# Reshaping a nanobody against ribonuclease VapC

Our target is the bacterial ribonuclease VapC, and our binder is a 113-residue nanobody. All structures here are computer models, and every binding outcome is a prediction drawn from them rather than a measurement. Residues are numbered sequentially along each chain, not by an antibody scheme.

Target: MKYMDASALVPLIVAEPGSRLAQAWLLEDDHVVTWAWTRTEITSAIERRAREGALTRRQRRTVLDRLRSFAAGWDEVIDVLSVRARANAVLARHPLRAADAGQLGAALLVNEQLSDPLVFLCLDQRLSDAAEREGLGVADTGD

Starting nanobody: QVQLQESGGGLVQPGGSLRLSCAASGTIFDSNLAGWYRQAPGKERELVASIFFEDSTMYAESVEGRFTISRDNVKNTLYLQMNSLKPEDTAMYYCRDFFRSSWGQGTQVTVSS

Folding the sequences together gives this model.
Amino acid sequence: MKYMDASALVPLIVAEPGSRLAQAWLLEDDHVVTWAWTRTEITSAIERRAREGALTRRQRRTVLDRLRSFAAGWDEVIDVLSVRARANAVLARHPLRAADAGQLGAALLVNEQLSDPLVFLCLDQRLSDAAEREGLGVADTGD
Amino acid sequence: QVQLQESGGGLVQPGGSLRLSCAASGTIFDSNLAGWYRQAPGKERELVASIFFEDSTMYAESVEGRFTISRDNVKNTLYLQMNSLKPEDTAMYYCRDFFRSSWGQGTQVTVSS
């Protein structure tokens, strides 16, 4: 299993530069873990594309339906207060936005229950660096 | 919801070929992320091949060069062409739309002498 940040999941829902990499991550291991707020971040990305005219009204409806179906197959962290505590701690250590800290906090909560480091997947280098410094595994980007 | 039905499995000798089909109700495979999984007895289900935007395809290392995933959006059907089959390809094969949580019944592929 692996934790996927919103930046790693959006490319699976809409075509964009990270789509091939995100597909490769699913091919390697399709057991996705994320957290309760991730669907809101993805929804925000979809609605922004629709407002900007990148999605037709029909395409927007189709993409939102796909998100609902895809998310039904995820494992989601729902312990918001435990995530918040860890998010606040990582903000003290790393220059992250609140949403990124939420993602990292959720991954750290899951990692505490594992014997091997949880792999944290995202397309943001700053967030990936922070995850690695917190002791999580990070993606092999094929360098 | 989408209902999936796999077919085309069977018994084949090593080096043989099979073509699997997956019929889907609704408009599932157009621009969707879809794939084929397999599960051997006593093993975890593994993703073998996927097809994505603009018919971009990816394969597990164990099947690369031997298997080909494709789709027909008019027939709403996903395919897996399996060539140069090996005994280790013996498994139950399932198709999946990654944006749906449902699975088909699967189709058995058995490769033996």

The starting design lies against a mostly helical surface. In CDR1, Asp30 and Asn32 hydrogen-bond to target Arg66, and Leu33 rests on target Gln23. In CDR2, Ser50 hydrogen-bonds to that glutamine, Phe52 and Phe53 cover target residues 12 to 15, Ser19 and Gln23, and Met58 lies along target Arg20, Gln23 and Ala24.

In CDR3, Phe98 meets target Leu26, Phe99 engages target Arg66, Ser69 and Phe70, and Arg96 forms a salt bridge with the target's own Asp30. Framework Tyr37 also holds that aspartate, while Leu47 touches target Leu27.

Each round makes paired replacements in the binder and compares the result with the working design, the best so far.

## Round 1: Ile28Asp/Met58Leu

If we introduce Ile28Asp/Met58Leu, the prediction is looser binding. Ile28 has no stable target contact to lose, whereas Met58 lies along target Arg20, Gln23 and Ala24. The variant cannot be placed reliably, so contacts cannot tell us which replacement is responsible. We keep the starting design.

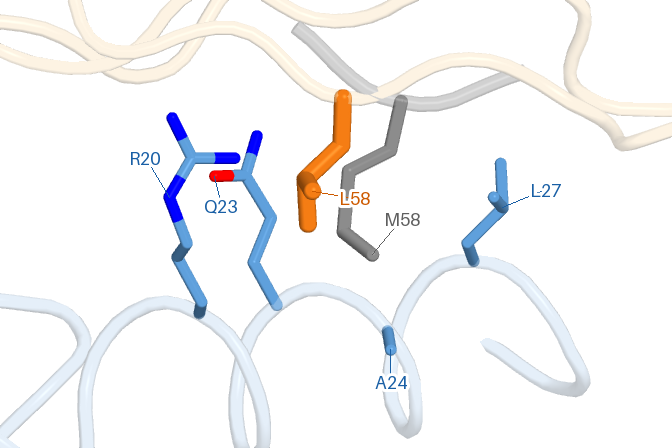
Met58Leu beside target Arg20, Gln23, Ala24 and Leu27, with the old side chain gray, the new one orange and target residues blue. Here and below, any dashes link polar atoms that lie close in one sampled model; a bond that most other predictions lack is treated as absent in the text.

## Round 2: Phe52Gly/Ser56Ile

The Phe52Gly/Ser56Ile mutant is expected to bind more avidly than the working design. Position 52 gives up its contacts with target Leu12 and Ser19 and now only grazes Gln23. Ile56, however, leans against target Arg20 and makes a backbone hydrogen bond to Gln23, which serine merely brushed. Removing the ring may let CDR2 settle differently. Both replacements carry forward.

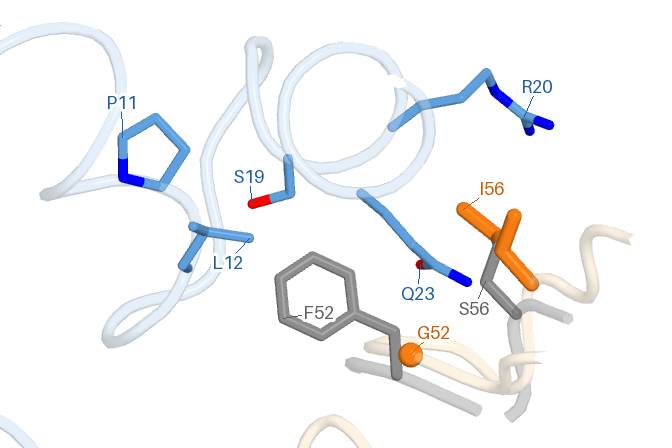
Phe52Gly and Ser56Ile near target Leu12, Ser19, Arg20 and Gln23.

## Round 3: Ile56Trp/Phe99Glu

Variant Ile56Trp/Phe99Glu behaves in the model as a severely compromised binder, with no trustworthy placement. Tryptophan is much bulkier than the isoleucine beside target Arg20. Glutamate puts a charge where Phe99 meets target Ile13, Arg66 and Phe70, a largely nonpolar setting. Either could be costly, and neither is kept.

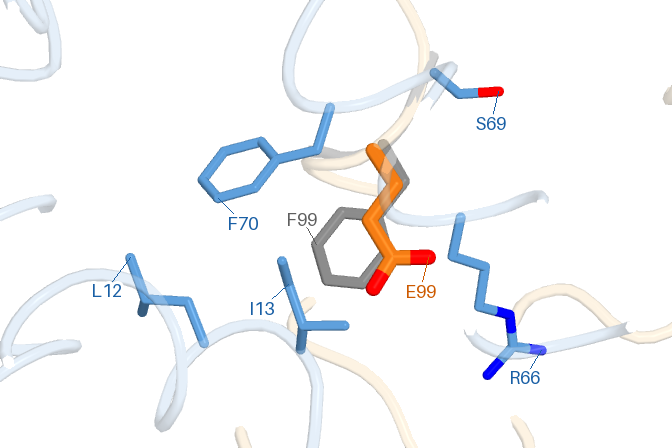
Phe99Glu among target Leu12, Ile13, Arg66, Ser69 and Phe70.

## Round 4: Arg96Gln/Phe98Ala

For Arg96Gln/Phe98Ala, the computed verdict is detrimental. Arg96 only skims target Asp30 in the working design, and Phe98 rests on target Leu26. Neither new residue holds a contact, and binder Tyr37 stops pressing against Asp30. The shorter side chains probably leave this edge of the interface underfilled, so we discard the pair.

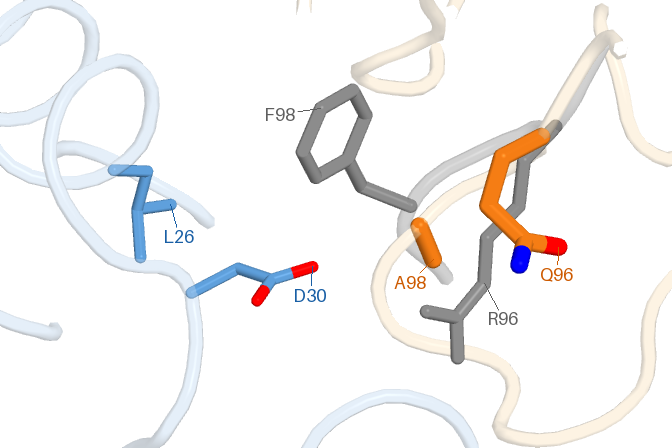
Arg96Gln and Phe98Ala opposite target Leu26 and Asp30.

## Round 5: Phe53Val/Met58Leu

Here Phe53Val/Met58Leu raises predicted binding. Phe53 spans target Leu12 through Ala15, while valine touches only Ala15. Leu58 keeps methionine's partners. Elsewhere, binder Ser50 gains a backbone hydrogen bond to target Gln23, Glu54 reaches target Ala15, and Ile56 reaches target Ser19.

A smaller residue at 53 may thus help its neighbors sit closer. Notice that Met58Leu also appears in round 1, so its outcome depends on its partner or background. This becomes the working design.

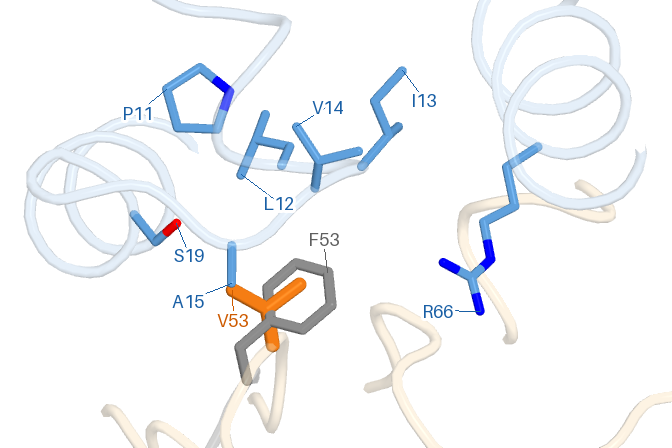
Phe53Val beside target residues 11 to 15, Ser19 and Arg66.

## Round 6: Gly52Ser/Phe98Glu

If we introduce Gly52Ser/Phe98Glu, we should see much looser binding. The model finds no dependable pose. Serine adds bulk where Gly52 grazes target Gln23, and glutamate offers a charge to hydrophobic target Leu26 in place of a ring. The latter is the more obvious mismatch, though the pair cannot be separated. The working design stands.

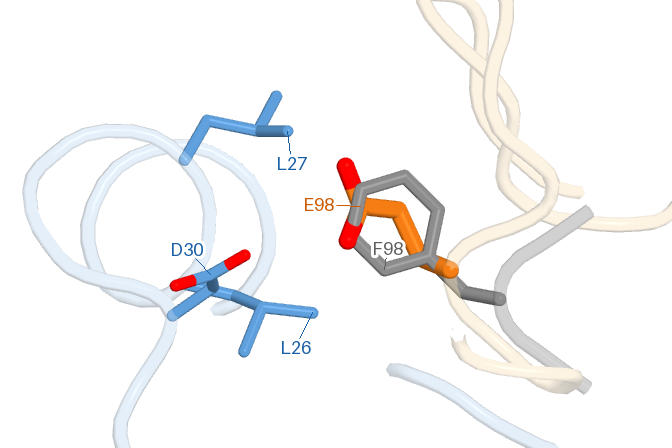
Phe98Glu facing target Leu26, Leu27 and Asp30.

## Round 7: Leu33Ile/Ile56Val

The Leu33Ile/Ile56Val mutant is predicted to bind far less avidly. Ile33 trades target Gln23 and Leu26 for Leu12. Val56 retains target Arg20 and the backbone bond to Gln23 but no longer nestles against Ser19 and Gln23. Binder Phe99 also loses target Ile13 and its bond to Ser69. Even conservative changes in branching and length appear to disturb the fit, and we drop both.

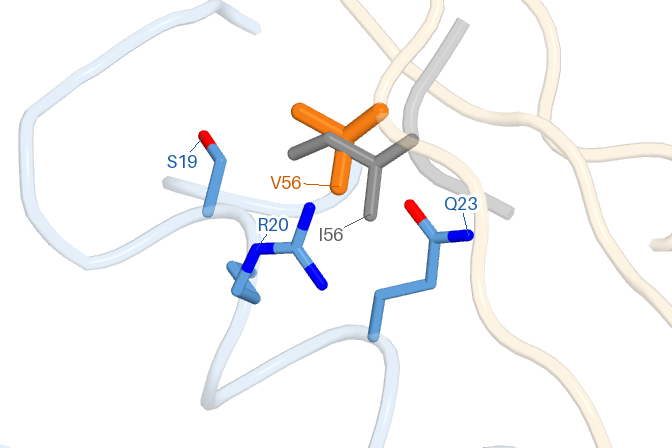
Ile56Val against target Ser19, Arg20 and Gln23.

## Round 8: Val53Phe/Leu58Glu

Variant Val53Phe/Leu58Glu is modeled as a compromised binder. Phenylalanine recovers target Leu12, Ile13 and Val14, Glu58 forms a salt bridge with target Arg20, and binder Thr57 gains a backbone bond to that arginine. Yet binder Leu33, Glu54 and Ile56 lose target Leu26, Ala15 and Ser19, respectively. An exposed salt bridge competes with water and may not repay that lost packing. We keep Val53 and Leu58.

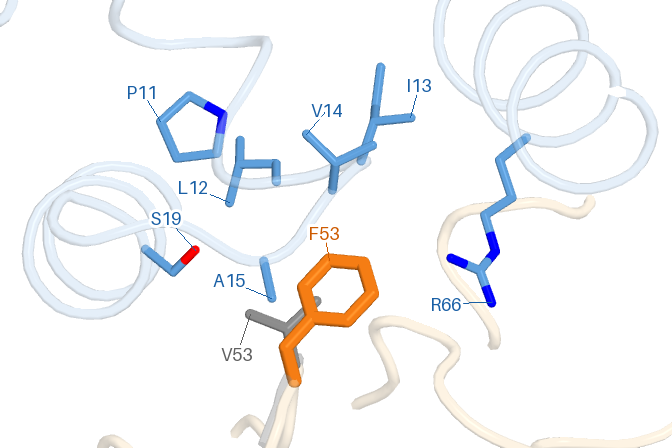
Val53Phe near target residues 11 to 15, Ser19 and Arg66.

## Round 9: Glu54Trp/Thr57Tyr

The predicted verdict on Glu54Trp/Thr57Tyr is strongly detrimental. Trp54 touches target Ala15 just as glutamate does, and Tyr57 only brushes target Arg20, losing threonine's light touch on Gln23. Binder Leu33 loses target Leu26, and Ser50 its backbone bond to Gln23. The rings find no new partners and may displace the loop, so both are rejected.

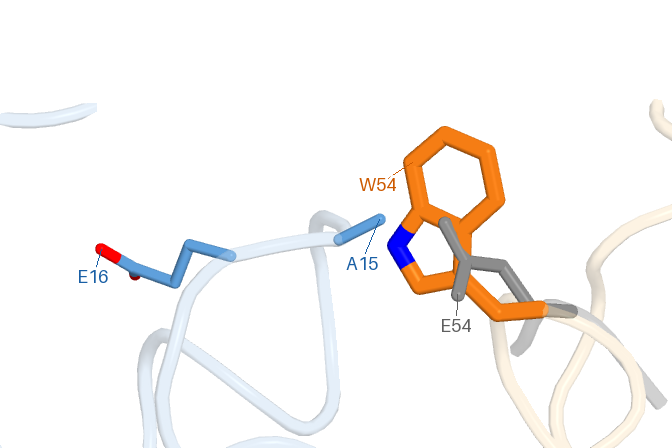
Glu54Trp next to target Ala15 and Glu16.

## Round 10: Tyr59Phe/Phe99Thr

Here Tyr59Phe/Phe99Thr lowers computed binding. Position 59 loses only a glancing contact with target Leu27. Thr99 keeps the backbone-to-backbone bond with target Phe70 but gives up the ring's packing against Ile13, Arg66 and Phe70, along with the bond to Ser69. Threonine is probably too small for this space. Nothing carries forward.

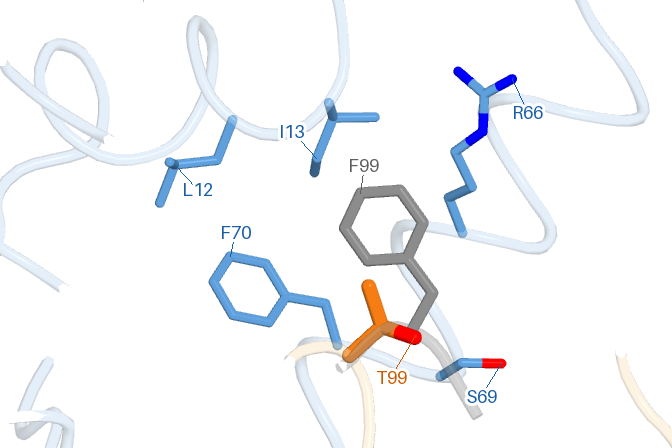
Phe99Thr amid target Leu12, Ile13, Arg66, Ser69 and Phe70.

## Round 11: Leu58Thr/Phe99Ile

If we introduce Leu58Thr/Phe99Ile, the model anticipates looser binding. Thr58 abandons target Arg20 and Ala24, only skimming Gln23 and Leu27, and binder Ser50 loses its backbone bond to Gln23. Ile99 holds target Phe70 but not Ile13, Arg66 or Ser69, suggesting that hydrophobicity cannot replace the ring's reach. The working design is unchanged.

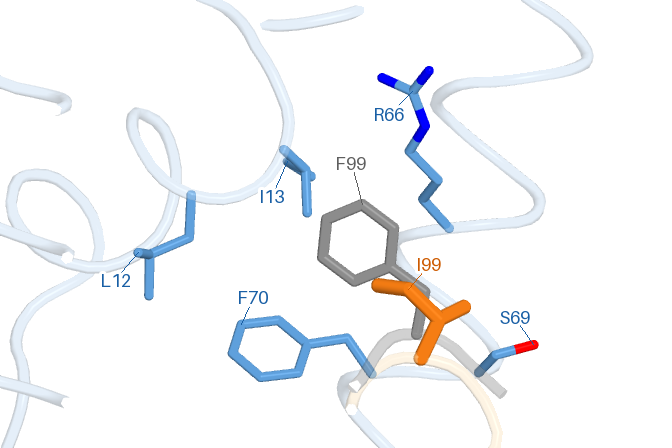
Phe99Ile with target Leu12, Ile13, Arg66, Ser69 and Phe70.

## Round 12: Ile56Trp/Arg100Lys

The Ile56Trp/Arg100Lys mutant should, by prediction, bind far less avidly. Trp56 keeps target Arg20 and the backbone bond to Gln23 but loses its packing with Ser19 and Gln23, much as valine does. Lys100 gains a hydrogen bond to target Ser69, which arginine only grazes. A poorer fit at 56 is plausible, but the contacts hardly explain so large a drop. We keep neither.

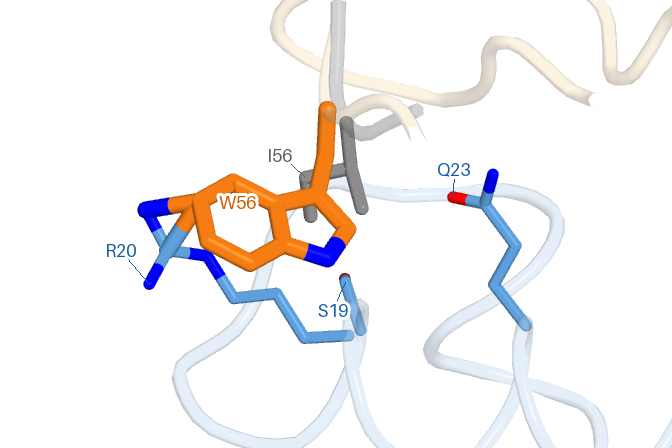
Ile56Trp beside target Ser19, Arg20 and Gln23.

## Round 13: Val53Leu/Arg96Trp

Variant Val53Leu/Arg96Trp comes out of the modeling as a badly compromised binder without a reliable pose. Arg96 forms a salt bridge with target Asp30 in the working design, which tryptophan cannot do. Leucine may also crowd the spot where Val53 meets target Ala15. The pair is set aside.

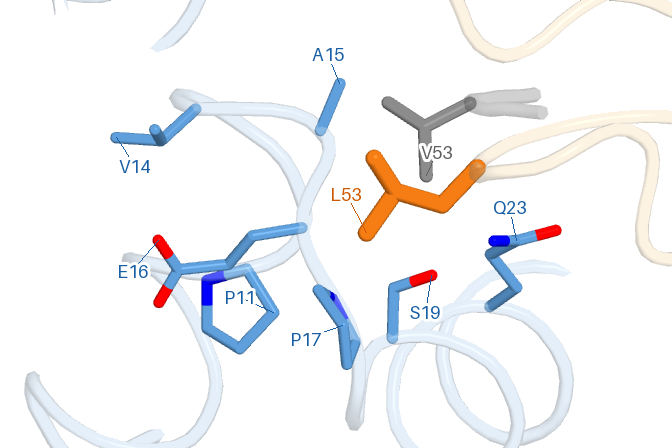
Val53Leu near target Val14, Ala15, Glu16, Pro17 and Ser19.

## Round 14: Leu33Tyr/Leu58Ile

On Leu33Tyr/Leu58Ile, the modeled verdict is detrimental. Both keep their old partners, with Tyr33 adding target Leu12 and Ile58 adding target Leu27, and binder Thr57 gains a backbone bond to target Arg20. However, binder Phe99 now leans on target Ser69, losing its bond there and its contacts with Ile13 and Arg66. Local gains seem to unseat a key ring, so we decline both.

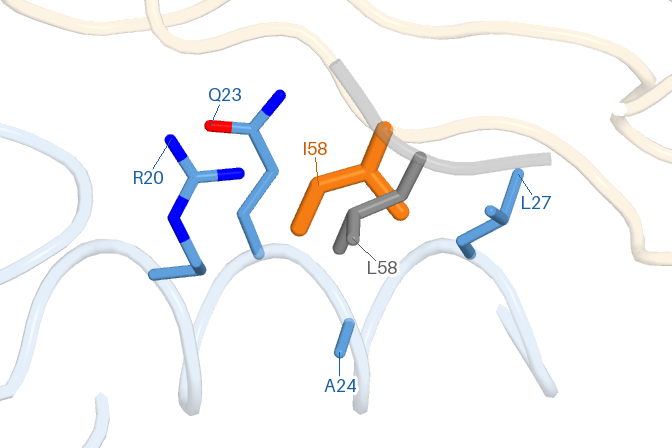
Leu58Ile along target Arg20, Gln23, Ala24 and Leu27.

## Round 15: Thr57Lys/Phe98Val

Here Thr57Lys/Phe98Val raises predicted binding. Lys57 makes a backbone hydrogen bond to target Arg20, which threonine only brushes. Val98 keeps target Leu26 and adds Leu27, which binder Leu33 and Ser50 now reach too, and binder Arg100 bonds to target Ser69.

In exchange, binder Tyr37 releases target Asp30, and Ser50 loses its backbone bond to Gln23. A compact hydrophobe at 98 may allow closer packing around the target's leucines. Both replacements join the working design.

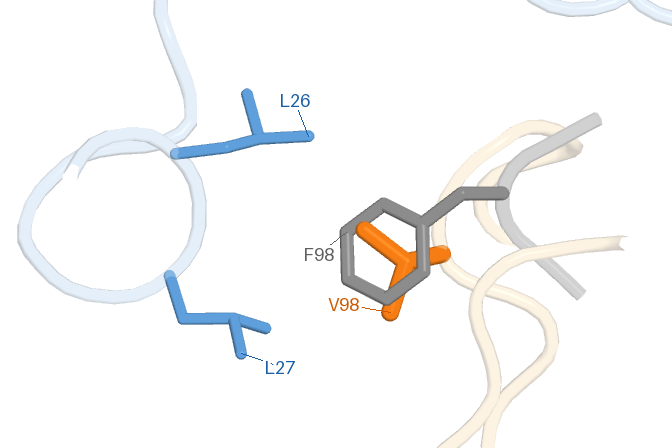
Phe98Val against target Leu26 and Leu27.

## Round 16: Ile51Val/Arg96Glu

If we introduce Ile51Val/Arg96Glu, we expect much looser binding, and the model offers no credible placement. Ile51 has only a faint contact with target Gln23. Arg96Glu turns the salt bridge with target Asp30 into a meeting of like charges, making it the likelier culprit. We retain the working design.

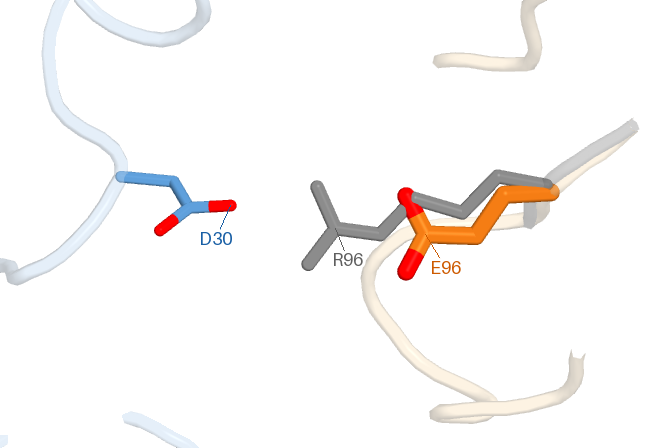
Arg96Glu near target Asp30, with the variant laid onto the earlier design's pose.

## Round 17: Asn32Tyr/Leu58Asp

The Asn32Tyr/Leu58Asp mutant is computed to bind far less avidly, and its pose is uncertain. Tyrosine may be too large where Asn32 skims target Arg66. Aspartate removes leucine's nonpolar surface from target Arg20, Gln23 and Ala24, and as in round 8, an acid near Arg20 brings no overall benefit. Neither is adopted.

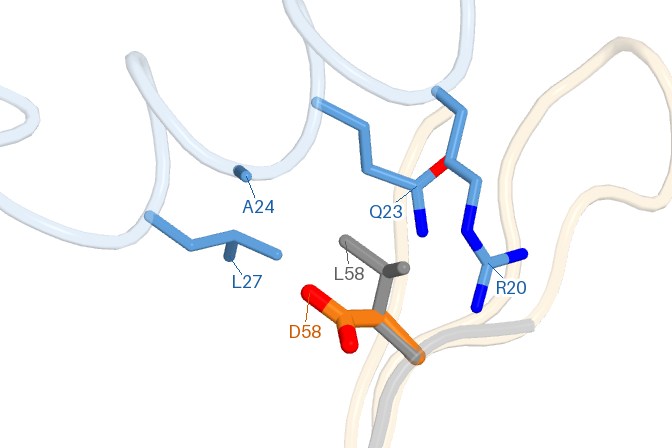
Leu58Asp by target Arg20, Gln23, Ala24 and Leu27, with the variant overlaid on the earlier design's pose.

## Round 18: Ser31Leu/Asn32Thr

Variant Ser31Leu/Asn32Thr is predicted to be an improved binder. Leu31 gives up serine's hydrogen bond and packing with target Arg66, but Thr32 takes over both, and binder Asp30 gains a salt bridge to that arginine. Binder Phe99 loses Arg66, and Ser50 loses target Leu27. CDR1 seems to hold the arginine more effectively, and both replacements are kept.

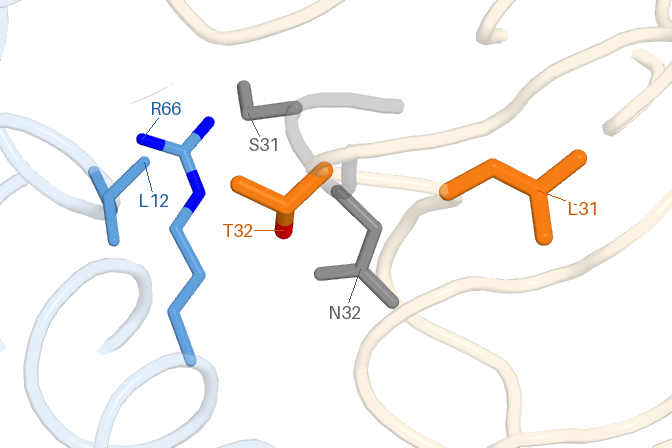
Ser31Leu and Asn32Thr near target Leu12 and Arg66.

## The final design

The best design overall carries Ser31Leu/Asn32Thr/Phe52Gly/Phe53Val/Ser56Ile/Thr57Lys/Met58Leu/Phe98Val. Its interface is modeled with confidence, and it is predicted to bind far better than the start.

Final nanobody: QVQLQESGGGLVQPGGSLRLSCAASGTIFDLTLAGWYRQAPGKERELVASIGVEDIKLYAESVEGRFTISRDNVKNTLYLQMNSLKPEDTAMYYCRDVFRSSWGQGTQVTVSS

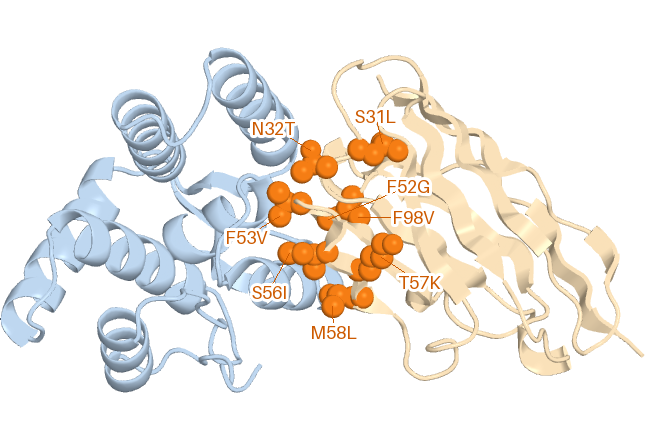
The whole final complex, with the target pale blue, the binder pale orange and side chains that differ from the start as orange spheres.

## What this target wants

Because replacements come in pairs, each positional preference is an inference. Along the target helix from Ser19 to Leu27, the predictions favor medium aliphatic side chains: binder Leu33, Ile56, Leu58 and Val98. Hydrogen bonds from binder Ser50 to target Gln23 and from the backbone at Lys57 to target Arg20 support them. Glycine at binder 52 and valine at 53 appear to leave CDR2 room to settle.

One large ring is favored, binder Phe99, against target Leu12, Ile13 and Phe70, with binder Arg100 bonding to target Ser69 alongside. Charge is best placed with binder Arg96 opposite target Asp30, and binder Asp30, helped by Thr32, opposite target Arg66.

The predictions discourage acids at binder 58, 96, 98 and 99, smaller residues at 99, and bulky aromatics at 32, 33, 53, 54, 56, 57 and 96. Above all, they favor side chains that fit without costing their neighbors more contact than they add.